Nanobody design against a fungal acyl-CoA N-acyltransferase

This site asks a binder to cover a nonpolar patch while accommodating the charges around it. The target is an acyl-CoA N-acyltransferase from the Hyaloscypha hepaticicola/Rhizoscyphus ericae species complex, and the site spans helices and neighboring loops. All structures and effects on binding here are a prediction model's presumably reasonable guesses, not measurements.

Target sequence: MTFSLSLATEANIPGLIAVWNSAFWQPAVQAVFPDTPTGREWRRKSFERSMKTPSQHCTHMIVTEDSAEGKEKIVAFGRWFRYGEGEFEMDWSTRWEPELPEDMKVEIVGDVFFDPMARQRSAVMGQRPHYFLEVLATDTEYQKKGLGSRLLAWICEKADSEGLELYLDAGKGAQSLYEKFGFMEQADKKDPKAVAPMLRLAKKKEE

Starting nanobody: EVQLVESGGGLVQAGGSLRLSCVASGINDTDRLMAWYRQPPGNERDWVATIYKKATAYADSVKGRFTVSRDNAKNTLYLQMNSLEPEDTATYYCWDDESSIWGQGTLVTVSS

Numbering runs sequentially along each chain. The starting nanobody is the first incumbent, meaning the best design so far, and each mutant is made from the incumbent of the moment.

The first mutant is Asp31→Ser + Tyr52→His + Asp97→Pro. In CDR1, Asp31 grazes target Lys193; in CDR2, Tyr52 lies against target Glu107, Ile108, Asp111 and Val112; in CDR3, Asp97 just reaches target Ala28 and Val112. Relative to the incumbent, these mutations are predicted to strongly disfavor complex formation. The mutant cannot be placed reliably, so no contacts explain the loss.

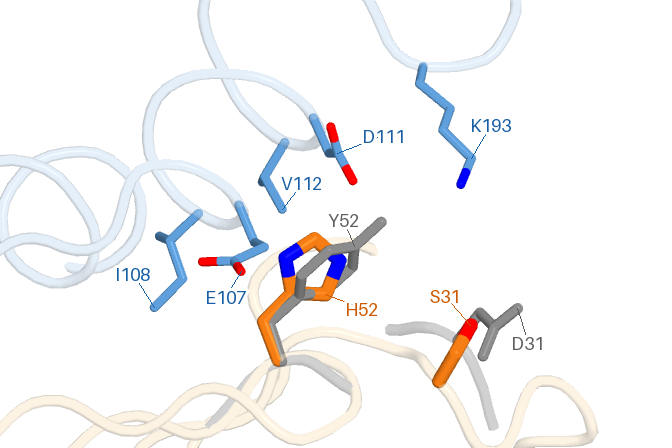
Tyr52→His and Asp31→Ser overlaid on the earlier pose, with old side chains gray, new ones orange, and target Glu107, Ile108, Asp111, Val112 and Lys193 blue. Each close-up shows one of several predicted models, with close polar atoms joined by dashes; the text counts only contacts that most of the models share.

Asp97→Tyr replaces the aspartate at the edge of target Ala28 and Val112. Following this mutation, the nanobody is expected to bind much more tightly, and the mutant becomes the incumbent. The ring rests on both residues, and binder Leu33 gains target Ile108, although some contacts elsewhere lapse, including binder Tyr37's hydrogen bond to target Ala31. An aromatic ring probably suits this nonpolar surface better than a carboxylate, which is costly to strip of water.

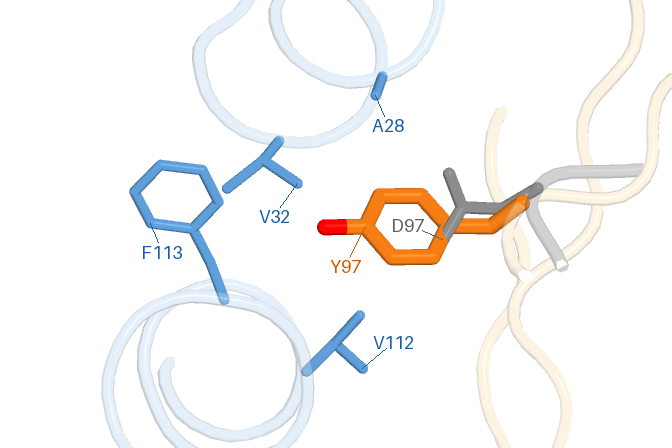
Asp97→Tyr with target Ala28, Val32, Val112 and Phe113.

In Lys53→Arg + Thr56→Ile + Glu98→Gln, CDR2's Lys53 and Thr56 skim target Asp111 and Lys105 respectively, while CDR3's Glu98 forms a salt bridge with target Lys193. The predicted consequence is preserved binding, and the incumbent stays. Arg53 pairs with target Asp111, but binder positions 98 and 29 lose their bridges to Lys193. These changes may cancel, or each may matter little.

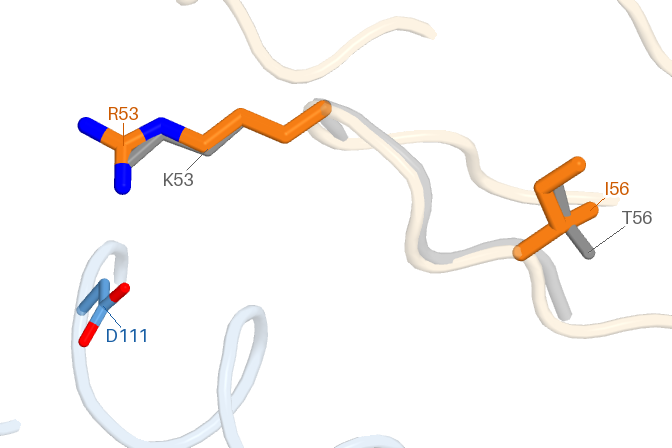
Lys53→Arg and Thr56→Ile with target Asp111.

Asp29→Glu lengthens the CDR1 acid that pairs with target Lys193. Relative to the incumbent, it seems to leave modelled complex formation about unchanged and is not kept. Glu29 finds no lasting partner, suggesting that this bridge contributes little.

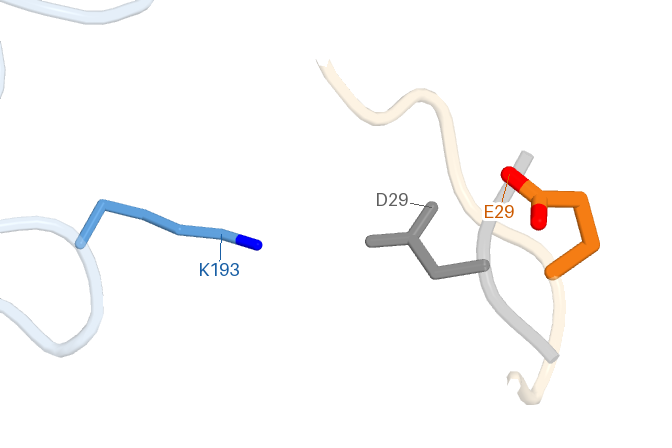
Asp29→Glu with target Lys193.

Leu33→His + Tyr52→Phe + Trp95→Tyr alters CDR1's leucine and CDR2's tyrosine, both on target Ile108 and Val112, and CDR3's tryptophan on target Pro27 and Ala28. Following these mutations, the nanobody is expected to bind far less tightly. No dependable arrangement emerges. A polar histidine on nonpolar surface is one plausible cause, but the effects cannot be separated.

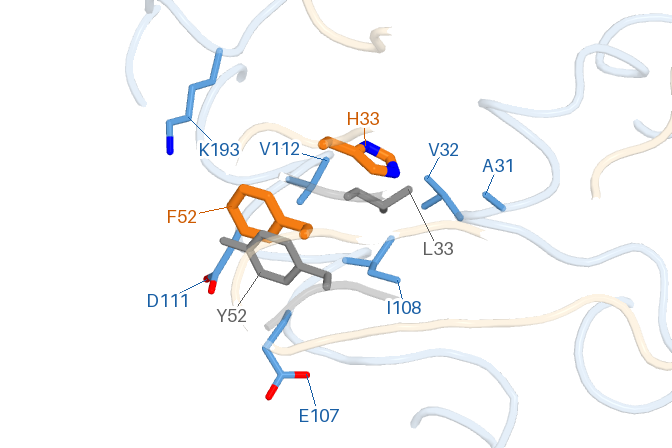
Tyr52→Phe and Leu33→His with target Ala31, Glu107, Ile108, Asp111 and Val112.

Tyr52→His alone changes the ring spanning target Glu107, Ile108, Asp111 and Val112. The predicted consequence is weakened binding. His52 keeps Glu107 and Val112 but gives up the others, while binder Thr56 gains a backbone hydrogen bond to target Lys105. The smaller, more polar ring probably covers the helix less well.

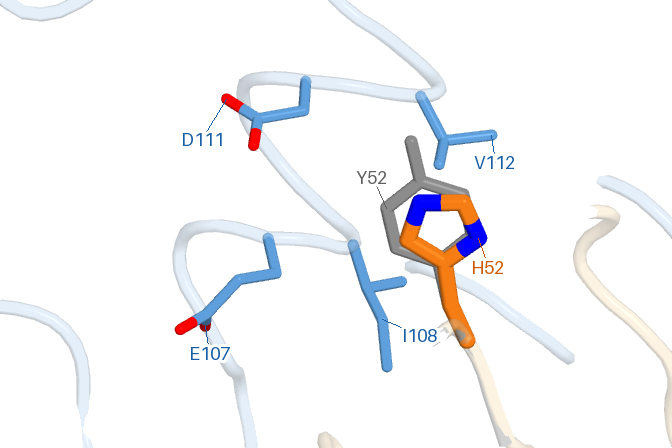
Tyr52→His with target Glu107, Ile108, Asp111 and Val112.

Leu33→Thr + Thr56→Ile + Tyr97→Lys replaces the leucine on target Ile108 and Val112, the threonine near target Lys105, and the tyrosine on target Ala28 and Val112. Relative to the incumbent, the combination is computed to strongly disfavor complex formation. The nanobody shifts, Thr33 and Lys97 retain only Val112, and Ile56 remains marginal. Binder Ala55 also leaves target Lys105 and Ile108. Reduced nonpolar coverage is the likely cost.

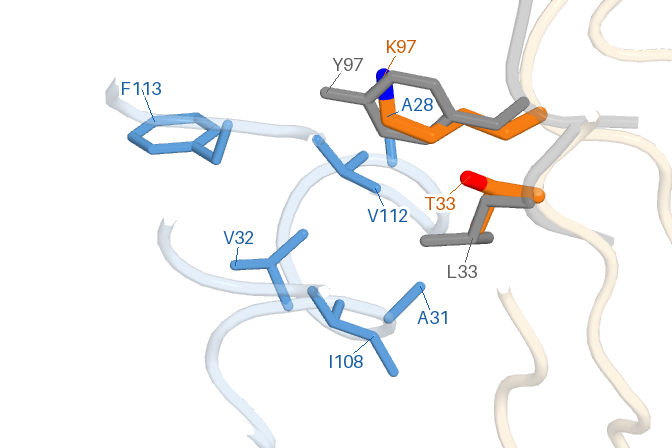
Tyr97→Lys and Leu33→Thr with target Ala28, Ala31, Ile108 and Val112.

Asn28→Thr + Met34→Tyr + Tyr52→Arg changes two CDR1 residues without persistent target contacts, along with the tyrosine over target Ile108 and its neighbors. Following these mutations, the nanobody is predicted to bind much less tightly. Arg52 bridges to target Asp111, hydrogen-bonds to the backbone of target Glu107 and keeps target Val112, but loses Ile108. Thr28 and Tyr34 stay out of contact. The polar gains may not repay the lost ring, or the bulky Tyr34 may disturb the nanobody's own core.

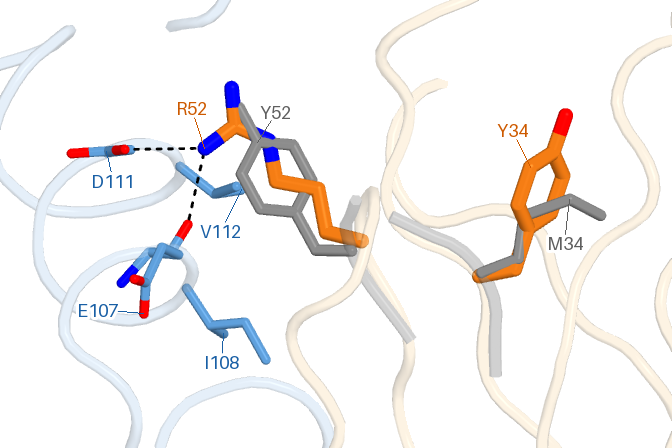
Tyr52→Arg and Met34→Tyr with target Glu107, Ile108, Asp111 and Val112.

In Ala57→Tyr + Tyr97→Phe + Glu98→Tyr, CDR2's Ala57 brushes target Asp103, Tyr97 covers target Ala28 and Val112, and Glu98 pairs with target Lys193. The computed consequence is greatly weakened binding. Phe97 keeps its partners, Tyr98 loses the bridge, and Tyr57 meets target Lys105 and Ile108 and hydrogen-bonds to target Glu107. However, binder Trp47, Thr50 and Ala55 lose contacts with target Pro34, Ala31 and Lys105 respectively. The large ring at 57 may displace its neighbors, though it is not tested alone.

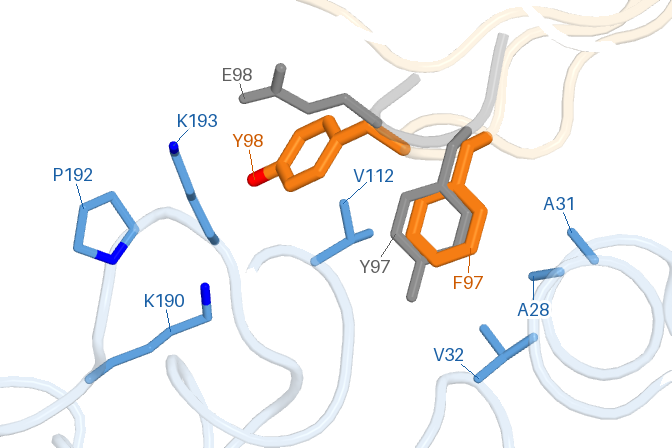
Tyr97→Phe and Glu98→Tyr with target Ala28, Val112, Lys190, Pro192 and Lys193.

Tyr52→Gly removes the side chain lying across target Glu107, Ile108, Asp111 and Val112. Relative to the incumbent, it is predicted to strongly disfavor complex formation. Gly52 only grazes Glu107, and new backbone hydrogen bonds to that residue from binder Lys53 and Lys54 do not compensate. The penalty exceeds that of histidine, consistent with a need for side-chain coverage here.

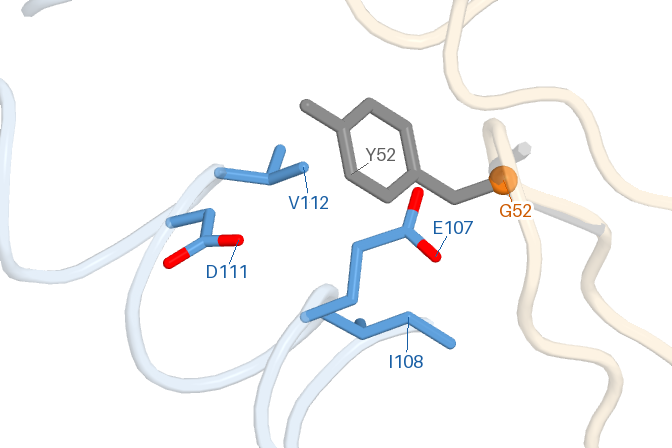
Tyr52→Gly with target Glu107, Ile108, Asp111 and Val112.

Leu33→Lys + Tyr52→Gly + Trp95→Tyr revisits the pair on target Ile108 and Val112 and the tryptophan on target Pro27 and Ala28. Following these mutations, far weaker binding is expected. The prediction settles on no trustworthy placement. Gly52 is very costly by itself, so this says little about the other mutations.

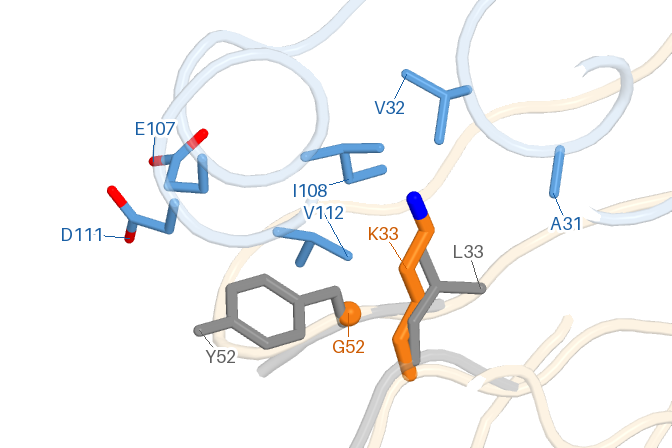
Leu33→Lys and Tyr52→Gly overlaid on the earlier pose, with target Ala31, Glu107, Ile108 and Val112.

In Thr50→Arg + Tyr52→Ile + Glu98→Asp, CDR2's Thr50 hydrogen-bonds to the backbone of target Ala31, Tyr52 covers the helix around target Ile108, and Glu98 bridges to target Lys193. The predicted consequence is sharply weakened binding. The geometry is too uncertain to assign contacts. Arginine may crowd the threonine's space, and losing the ring may add to the cost.

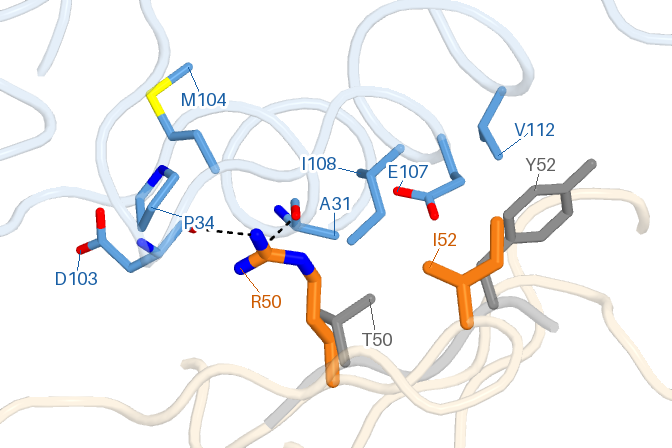
Tyr52→Ile and Thr50→Arg with target Ala31, Pro34, Glu107, Ile108 and Val112.

Thr56→Asp puts an acid where threonine lightly meets target Lys105. Relative to the incumbent, it seems to leave computed complex formation essentially unaffected and is not kept. Asp56 makes a backbone hydrogen bond to Lys105 but no salt bridge, suggesting that this side chain matters little.

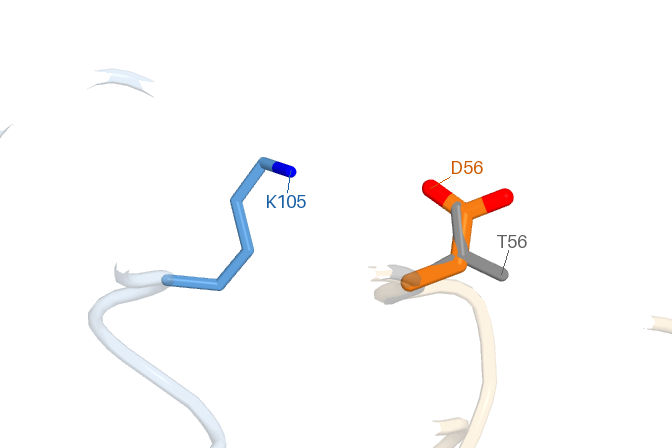
Thr56→Asp with target Lys105.

Leu33→Lys + Tyr97→Ile + Glu98→Gln changes two residues that share target Val112 and an acid paired with target Lys193. Following these mutations, the nanobody is predicted to bind far less tightly. No convincing complex is available to inspect. Gln98 appeared earlier in a tolerated mutant, so suspicion falls on the charge at 33 or the missing ring at 97.

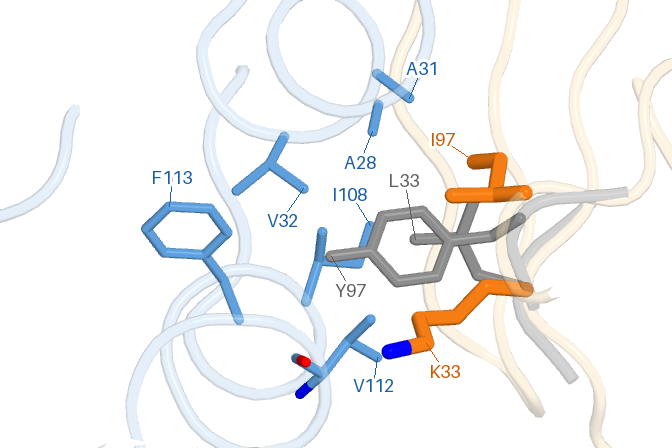
Leu33→Lys and Tyr97→Ile overlaid on the earlier pose, with target Ala28, Ile108, Val112 and Phe113.

Asp29→Glu + Tyr52→His + Ala57→Gln replaces the aspartate paired with target Lys193, the tyrosine over target Ile108 and its neighbors, and the alanine just reaching target Asp103. The predicted consequence is strengthened binding, and this mutant becomes the incumbent. Gln57 hydrogen-bonds to the backbones of target Ala31, Val32 and Lys105 and lies against target Met104 and Ile108. Glu29 holds the bridge here, His52 touches target Glu107, Ile108 and Val112, and binder Lys63 pairs with target Asp103. Since Glu29 alone is neutral and His52 alone is unfavorable, Gln57 probably supplies the gain by linking both sides of the site, although the mutations may cooperate.

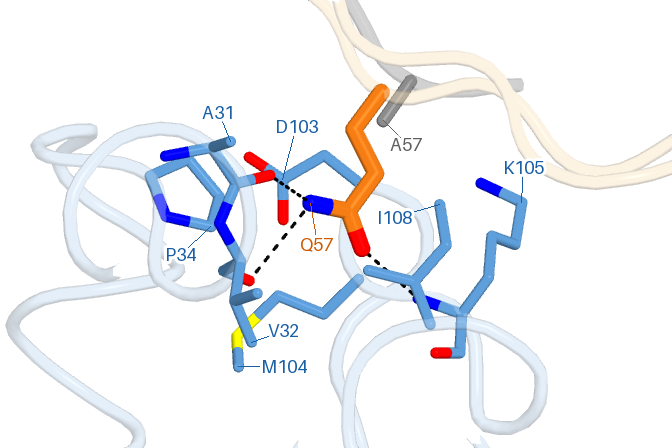
Ala57→Gln with target Ala31, Val32, Met104, Lys105 and Ile108.

The best design carries Asp29→Glu + Tyr52→His + Ala57→Gln + Asp97→Tyr. It has a confidently modelled interface and is predicted to bind far better than the start.

Final sequence: EVQLVESGGGLVQAGGSLRLSCVASGINETDRLMAWYRQPPGNERDWVATIHKKATQYADSVKGRFTVSRDNAKNTLYLQMNSLEPEDTATYYCWDYESSIWGQGTLVTVSS

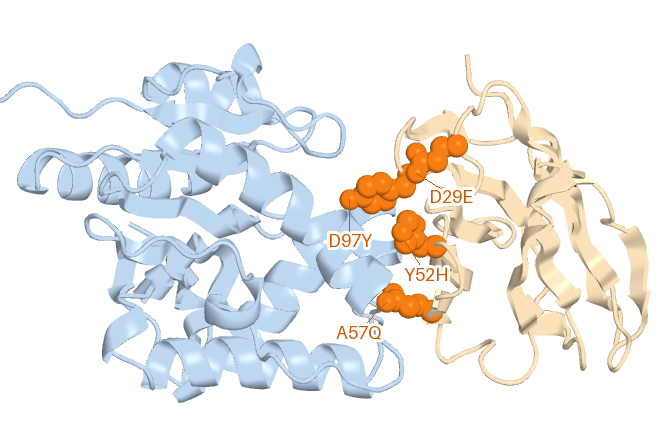
The whole final complex, with the target pale blue, the nanobody pale orange, and side chains that differ from the start as orange spheres.

The predictions favor a binder that covers target Ala28, Ile108 and Val112 with nonpolar surface and hydrogen-bonds to the nearby backbone. On the nanobody, that means tyrosine at 97 and, on evidence from combined mutations, glutamine at 57, leucine at 33 and threonine at 50. Position 52 favors a ring: tyrosine beats histidine as a single change, but is untested alongside Gln57. Trp95 and the framework's Tyr37, Trp47 and Trp102 cover the target stretch from Pro27 to Pro34, though their individual worth is unknown. Binder positions 29 and 56 appear tolerant, and salt bridges at the rim seem to add little. The predictions argue against removing the side chain at 52 and, more tentatively, against polar or charged residues at 33, nonaromatic ones at 97, arginine at 50 and a bulky ring at 57.